Substitutions in a nanobody against the hydroxyacylglutathione hydrolase GloC

The target, GloC from Pseudomonadota: MYGFPNVRSFIPDRWLAQGDTVRFGNVELQVLHCPGHTPGHVVFFSDAARLAFVGDVLFKGSVGRTDFPRGDFDALMDSIRLKLWPLGDDVTFISGHGPSSTFGEERKYTPFLSGRFG

The starting nanobody, numbered sequentially along its chain: QVQLVESGGGLVQPGGSLRLSCAASGINGEILAMGWYRQAPGKQRELVARSTIGVSPYYADSVKGRFTISRDNDKSTVYLQMNSLKPEDTAVYYCNIFEIDPRTRSLSLSWGQGTQVTVSS

The predicted pose of the binder on its target:
């Protein structure tokens, strides 16, 4: 009976900007502009719950694909390094598909994410 | 309406153990995550441990190896086993639940009232 695939389907995508907030029920989500997989990709962050909904930006053990015509690997790495890692190692992220993890686990141990992003 | 009741706090000597419980009722959606937080006087509330569906439990560095989060089989109660307690673990401990309600397309974060843990000789 599950008619709701994930939180992303509740939330508008392409007209939100960095720094906006959205509210569903009693939860407020911060919007982070995180291009790279697509130019307009956003991530939603609940500071109260320390949860992030990252769509196709980040997965356990990997990152989003950038081989589409509008993809940009350097932009994706900058989004992760500059927008996601600063949120904290304790933040659990929920991917649009595939396995989830924490920012700390991926920052420290995923091979091409560990260390500096250039 | 979700209601959360923490229990199991109390006074314990350093090196002792306590087991906190958080019983949830009134859940209408799916539970995405259940967490334990603590707040000592004059300090910010901090995440101690979190159980999220599909992810290994998270623990703050200050409690790794000493605290264990677990859930019962029906998933309505979450526990925090606290071993090797230290005076710096003294705080009010709160549980929370992050819920997705597919019928209303809404999110809900619910908190308990807190239970005091005091570690003192």
């Amino acid at each position: 009976m599950y008619g709701f695939p994930n939180v992303r389907s509740f939330i508008p995508d392409r007209w939100l900007a960095q720094g906006d907030t959205v509210r569903f029920g009693n939860v407020e989500l911060q919007v982070l502009h995180c291009p790279g997989h697509t130019p307009g990709h956003v991530v939603f962050f609940s500071d109260a719950a320390r949860l992030a909904f990252v769509g196709d930006v980040l997965f356990k053990g990997s990152v989003g694909r950038t081989d589409f015509p509008r993809g940009d690997f350097d932009a994706l790495m900058d989004s992760i390094r500059l927008k996601l890692w600063p949120l904290g190692d304790d933040v659990t992220f929920i991917s649009g598909h595939g396995p989830s993890s924490t920012f700390g686990e991926e920052r420290k141990y995923t091979p091409f994410l560990s260390g500096r992003f250039g | 309406q979700v209601q959360l009741v923490e229990s199991g706090g109390g006074l314990v000597q350093p090196g002792g153990s306590l087991r906190l419980s958080c019983a949830a009722s009134g859940i209408n959606g799916e539970i995405l995550a259940m967490g334990w937080y603590r707040q000592a006087p004059g300090k910010q509330r901090e995440l101690v441990a979190r159980s999220t569906i599909g992810v290994s439990p998270y623990y703050a560095d200050s409690v790794k190896g000493r605290f264990t989060i677990s859930r019962d089989n029906d998933k309505s109660t979450v526990y925090l086993q606290m071993n090797s307690l230290k005076p710096e673990d003294t705080a009010v401990y709160y549980c929370n639940i992050f819920e997705i309600d597919p019928r209303t397309r809404s999110l809900s974060l619910s908190w308990g009232q807190g239970t005091q843990v005091t570690v003192s000789s």

Every structure here, and every conclusion about binding, comes from computational prediction rather than measurement.

Step 1. With the starting design as parent, what does R105Y/L109N do in CDR3? Prediction: binding is greatly reduced, and the variant has no reliable placement. In the parent, R105 lies against target F10, while L109 touches target A48 and A49 and makes a backbone hydrogen bond to target N26. Polar asparagine may suit those alanines poorly, but either substitution could be responsible.

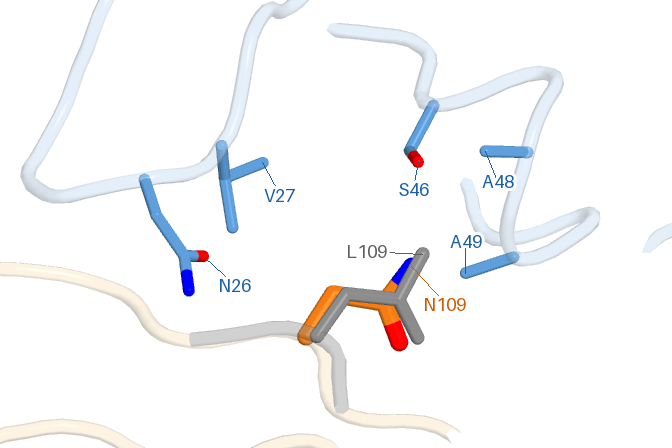
L109N beside target N26, V27, A48 and A49, with the old side chain gray, the new one orange and the target blue. Only one of the repeated predictions is pictured each time, with dashes for its possible hydrogen bonds; the text goes by what most predictions agree on, which may be fewer bonds.

Step 2. How does R103N, also in CDR3, fare? Prediction: affinity is much lower, with no dependable pose. Binder R103 has no lasting contact with the target, so the contacts do not explain this. An effect on loop shape or charge is possible.

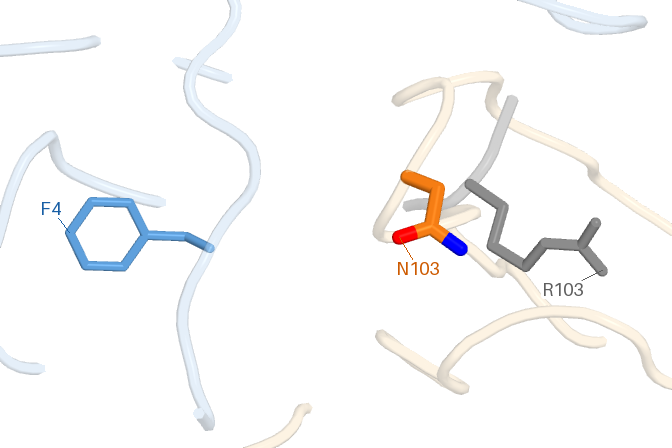
R103N with target F4.

Step 3. What follows from E30W/I100W, in CDR1 and CDR3? Prediction: binding is sharply reduced. In the parent, E30 only grazes target Y2, and I100 rests on target F10. The variant cannot be placed with confidence, perhaps because one or both tryptophans are too bulky.

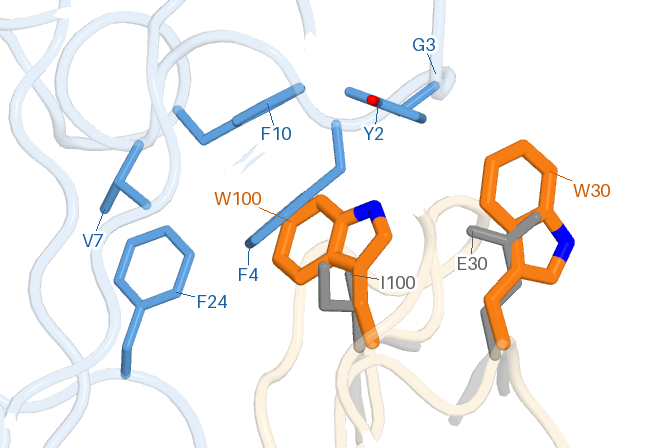
E30W and I100W among target Y2, F4, V7 and F10.

Step 4. What about N96F/L109R in CDR3? Prediction: affinity is far lower, and the binding mode is uncertain. Binder N96 has no persistent target contact, whereas L109 covers target A48 and A49. Arginine would bring a charge to that small nonpolar patch, though the phenylalanine may also contribute.

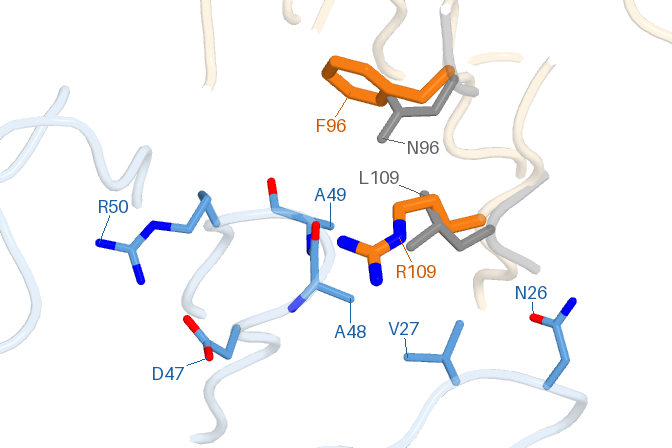
N96F and L109R, laid onto the parent's pose, near target N26, V27, A48 and A49.

Step 5. What happens with L107F in CDR3? Prediction: binding is improved. The leucine sits among target F10, from a helix, and F24, V27 and L29, from strands. Phenylalanine keeps these neighbors, reaches target V7 and forms a backbone-to-backbone hydrogen bond with target N26, while binder V55 gains target T92. A longer nonpolar side chain probably fills this hydrophobic pocket better. This variant becomes the parent.

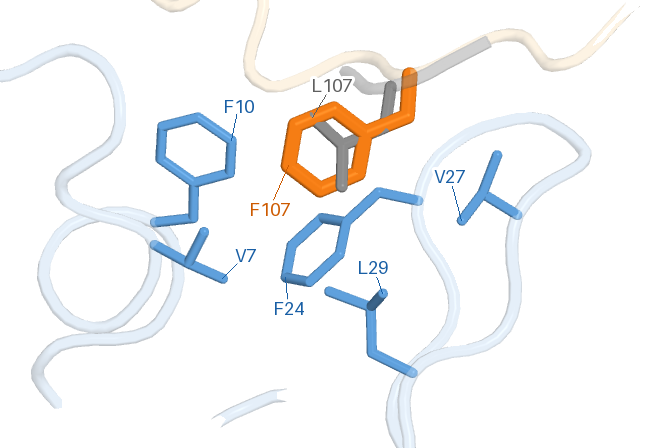
L107F among target V7, F10, F24, V27 and L29.

Step 6. Does I53W in CDR2 make a difference? Prediction: binding is essentially unchanged. Isoleucine only brushes target M1; tryptophan lies against target F4, as binder E30 now does too. These added contacts near the target's N-terminus apparently count for little, and the parent keeps I53.

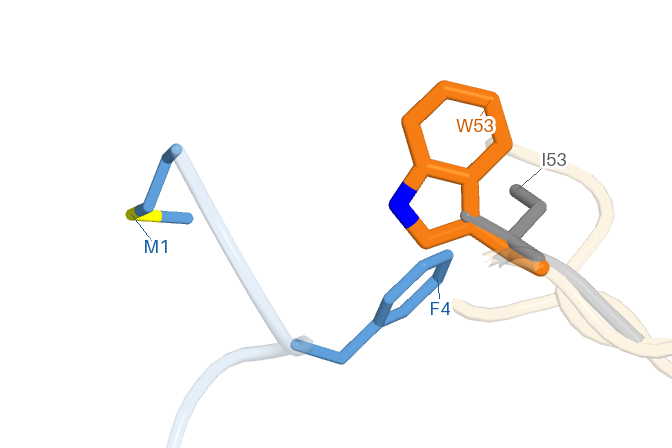
I53W near target M1 and F4.

Step 7. How does F107M in CDR3 compare? Prediction: affinity is higher. Methionine retains the ring's pocket contacts and the backbone bond to target N26, and also reaches target F53, although binder Y58 loses target T102. Its flexible, unbranched chain may follow the pocket's shape better than a rigid ring. M107 is carried forward.

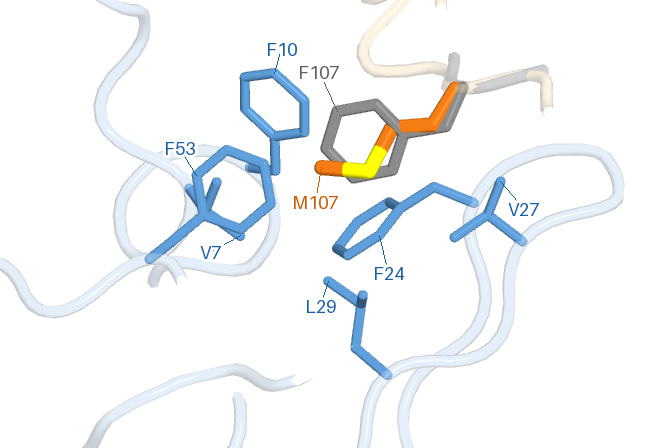
F107M among target V7, F10, F24, V27, L29 and F53.

Step 8. What is the effect of Y58S in CDR2? Prediction: binding is reduced. The tyrosine rests against D90 in a target loop, but serine holds no regular contact, and binder V55 loses target T92. Serine keeps a hydroxyl, so the ring's reach and surface seem to be what matters. Y58 stays.

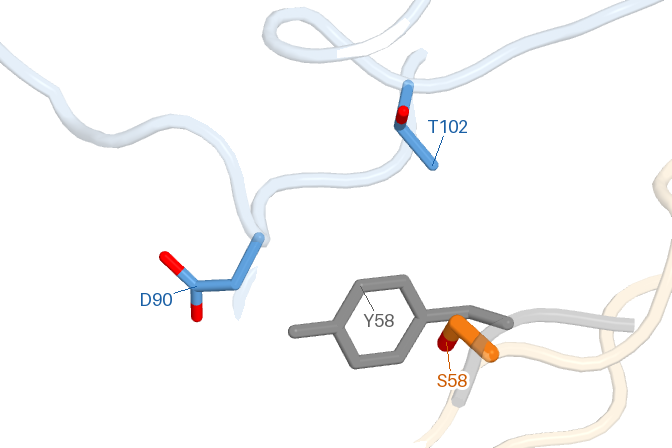
Y58S near target D90 and T102.

Step 9. Where does L32G/R50L, in CDR1 and CDR2, lead? Prediction: affinity is much lower, and no convincing complex emerges. Binder L32 touches target F4, F53 and I94, and binder R50 hydrogen-bonds to target T92 and the backbone of target D90. Glycine removes the nonpolar side chain and leucine cannot make those bonds, but the two effects cannot be separated.

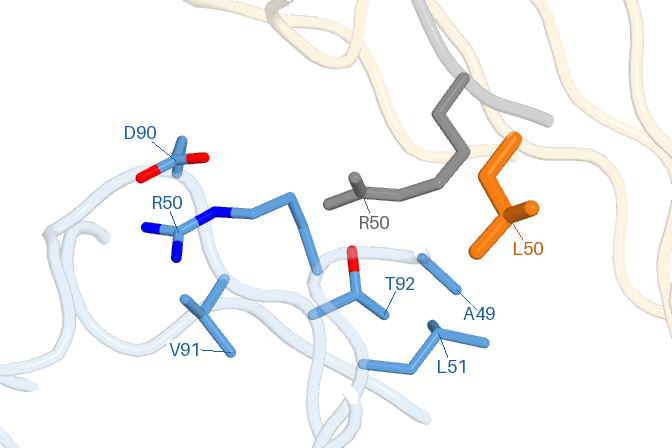
Binder R50L beside target L51, D90 and T92.

Step 10. How does CDR3 respond to F98M/R105K? Prediction: binding is heavily reduced, leaving the pose in doubt. Binder F98 lies on a nonpolar surface formed by target V27, A49, L51 and F53, and R105 leans on target F10. Both substitutions trade a flat group for a flexible chain, and either could spoil the fit.

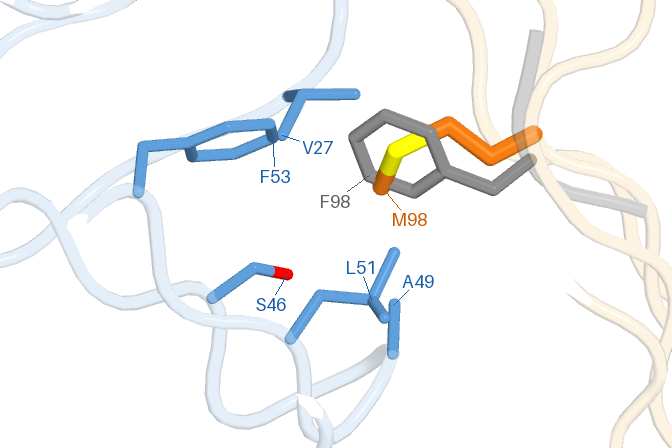
F98M among target V27, A49, L51 and F53.

Step 11. What does S106W do in CDR3? Prediction: affinity is lower. Serine makes only glancing contact with target F10 and F24. Tryptophan settles against target G25, but binder I100 loses target F10, and binder V55 loses target T92 and S101. The large ring may nudge the nanobody away from more useful contacts. S106 is retained.

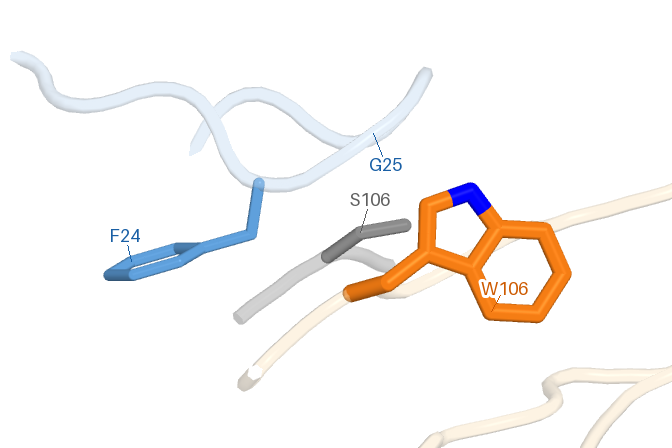
S106W beside target F24 and G25.

Step 12. And S108M/L109T, further along CDR3? Prediction: binding is greatly reduced, with no trustworthy placement. Binder S108 just skims target N26 and V27, so methionine may lack room. Threonine, shorter and more polar than L109, may cover target A48 and A49 less well. As in steps 1 and 4, a second substitution prevents blaming position 109 alone.

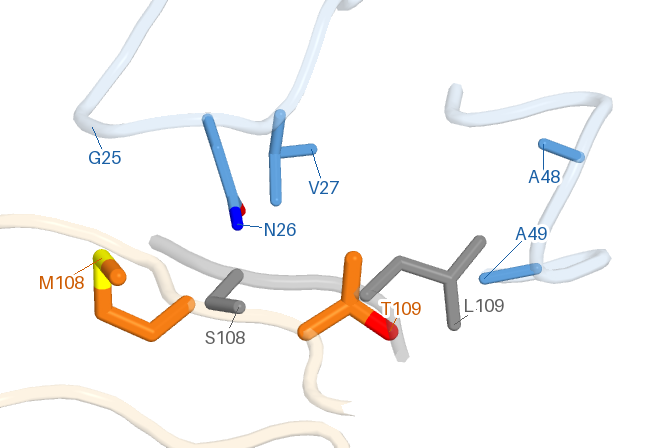
S108M and L109T near target N26, V27, A48 and A49.

Step 13. What comes of T52D in CDR2? Prediction: affinity is far lower. Threonine rests on target T92, whereas aspartate hydrogen-bonds to target S100. Binder Y37, L47 and Y58 gain contacts, but binder R50 loses its bond to the target D90 backbone, and V55 loses target T92 and S101. The new hydrogen bond probably cannot repay the lost packing and the cost of partly burying a charge. T52 remains.

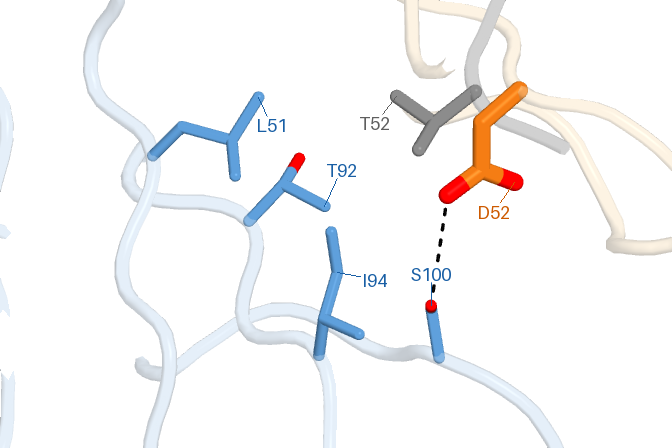
T52D with target L51, T92, I94 and S100.

Step 14. What if CDR3 carries M107N? Prediction: binding is severely reduced, and the nanobody finds no settled position. Methionine fills the pocket lined by target V7, F10, F24, V27, L29 and F53. Asparagine is shorter, and these side chains offer its amide no hydrogen-bonding partner, which likely explains the loss.

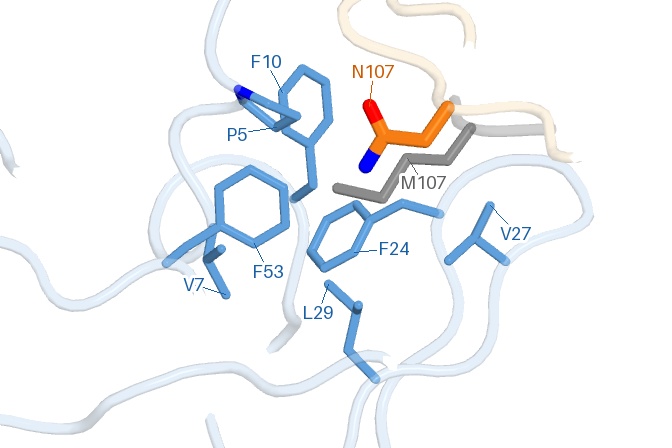
M107N among target V7, F10, F24, V27, L29 and F53.

Step 15. How does A33W in CDR1 turn out? Prediction: affinity is much lower, without a credible pose. Binder A33 lightly touches target L51. So faint a contact need not mean spare room, and tryptophan probably crowds the target or neighboring nanobody residues.

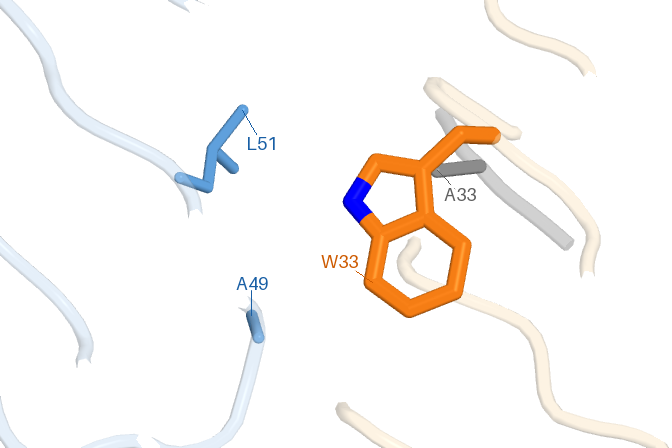
A33W near target A49 and L51.

Step 16. What does I100W in CDR3 do by itself? Prediction: binding is reduced. Tryptophan touches target P5 and F10 just as isoleucine does, but binder L32 loses target I94, P102 loses target P5, and M107 loses target V7. The extra bulk seems to displace its neighbors. It may have contributed in step 3 too, though that parent differs. I100 stays.

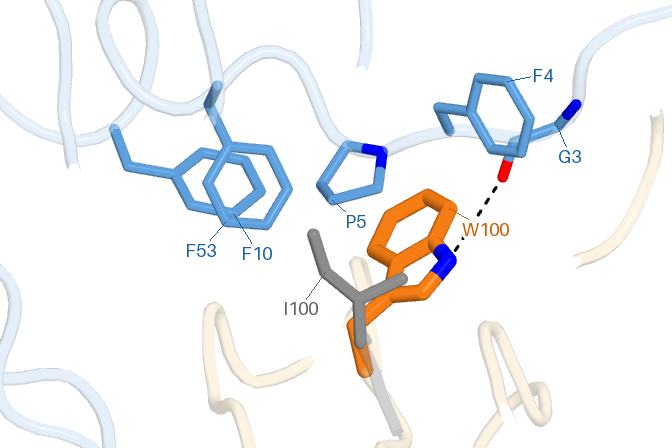
I100W among target F4, P5, F10 and F53.

Step 17. What is the result of V55H in CDR2? Prediction: affinity is lower. Valine sits against target T92, S100 and S101; histidine touches target P99 and S100 and hydrogen-bonds to the backbone and side chain of S100. Binder Y37, R50 and Y58 gain contacts, but T52 loses target T92 and M107 loses target F53. As in step 13, bonding to S100 does not appear to offset disturbed packing. V55 is kept.

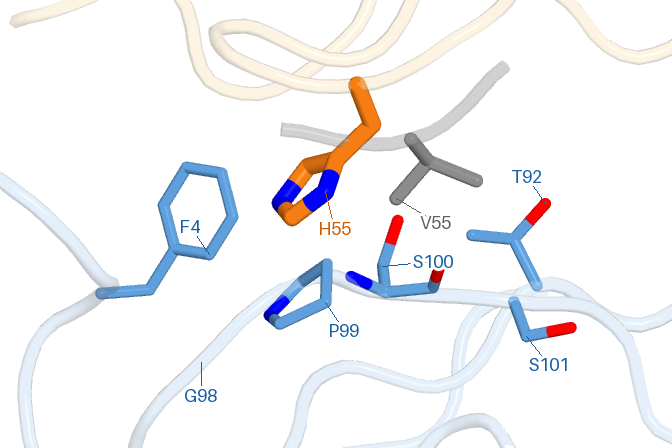
V55H beside target T92, P99, S100 and S101.

Step 18. What does R50S/T52V do in CDR2? Prediction: binding is improved. Serine gives up the arginine's hydrogen bonds to target D90 and T92 and only grazes T92. Valine, shaped like threonine but nonpolar, keeps target T92 and adds L51. Binder A33 now rests on target L51, and framework Y37 hydrogen-bonds to the backbone of target A48 and A49, while L32 loses target F4 and I94 and M107 loses target F53. The pair may seat the nanobody closer around L51, though neither substitution can take the credit alone. Both enter the parent.

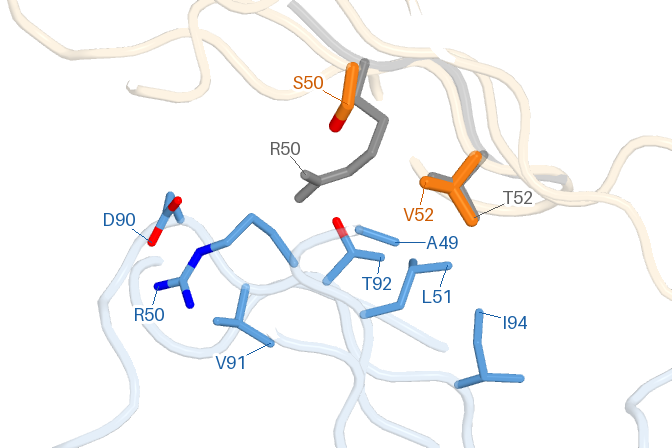
Binder R50S and T52V near target L51, D90, T92 and I94.

Step 19. How does A33V/M107I, in CDR1 and CDR3, fare? Prediction: affinity is far lower, and the pose moves. Valine touches target L51 as alanine does, but isoleucine keeps only target F24 and V27, losing V7, F10 and L29. Binder V52 also loses target L51, V55 loses target T92, and Y58 loses target T102. A shorter, branched residue may fit the pocket poorly, or valine may push the surfaces apart. The parent stands.

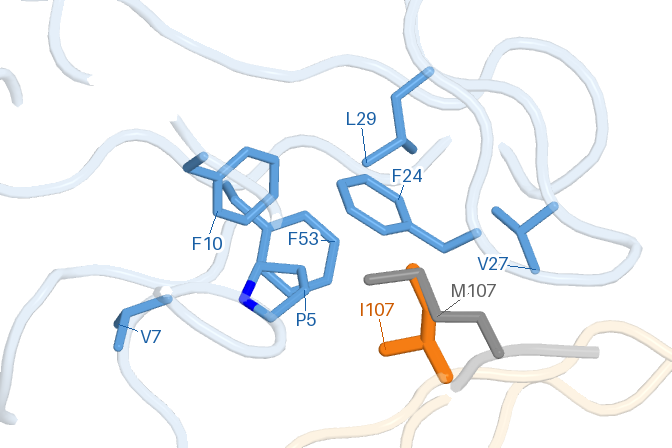
M107I with target V7, F10, F24, V27 and L29.

The best design is the one from step 18, which differs from the start by R50S/T52V/L107M. Its predicted binding is greatly improved over the start, and its interface is modelled with confidence.

Its sequence: QVQLVESGGGLVQPGGSLRLSCAASGINGEILAMGWYRQAPGKQRELVASSVIGVSPYYADSVKGRFTISRDNDKSTVYLQMNSLKPEDTAVYYCNIFEIDPRTRSMSLSWGQGTQVTVSS

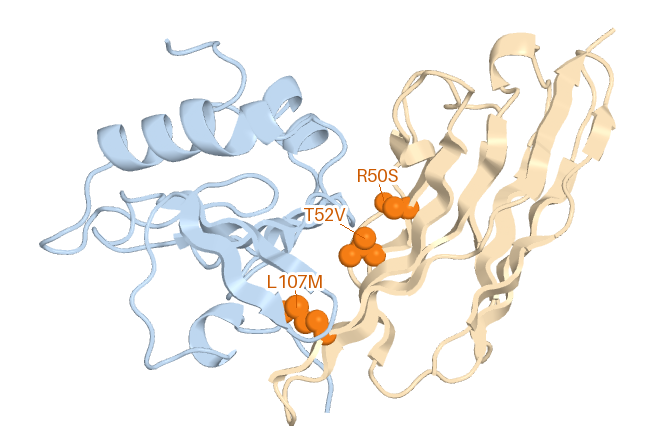
The whole final complex, with the target pale blue, the nanobody pale orange and the side chains that differ from the start as orange spheres.

What does this target want from a binder? The predictions favor, above all, a long nonpolar side chain at binder position 107, in the pocket of target V7, F10, F24, V27 and L29. Methionine does best, ahead of phenylalanine and then leucine. Nearby, binder F98 covers target V27, A49, L51 and F53, binder L32 also meets F53, and binder L109 covers target A48 and A49. These three are replaced only alongside other substitutions, so the case for keeping them is less direct. Binder I100, P102 and R105 gather around target F10, with isoleucine preferred to tryptophan at 100.

Around target L51 and T92, the predictions favor compact side chains: alanine at binder 33, serine at 50 together with valine at 52, and valine at 55. Binder 58 is better served by tyrosine than serine for reaching target D90. The framework adds polar contacts, with Y37 bonding to the backbone of target A48 and A49, and D61 forming a salt bridge with target K108, though neither is varied.

The predictions argue against a short polar residue at binder 107, aspartate at 52, histidine at 55 and tryptophan at 33, 100 or 106. They also caution against assuming that a residue without target contacts, such as binder R103, is free to change. Here, a close nonpolar fit appears to count for more than added bulk or an extra side-chain hydrogen bond.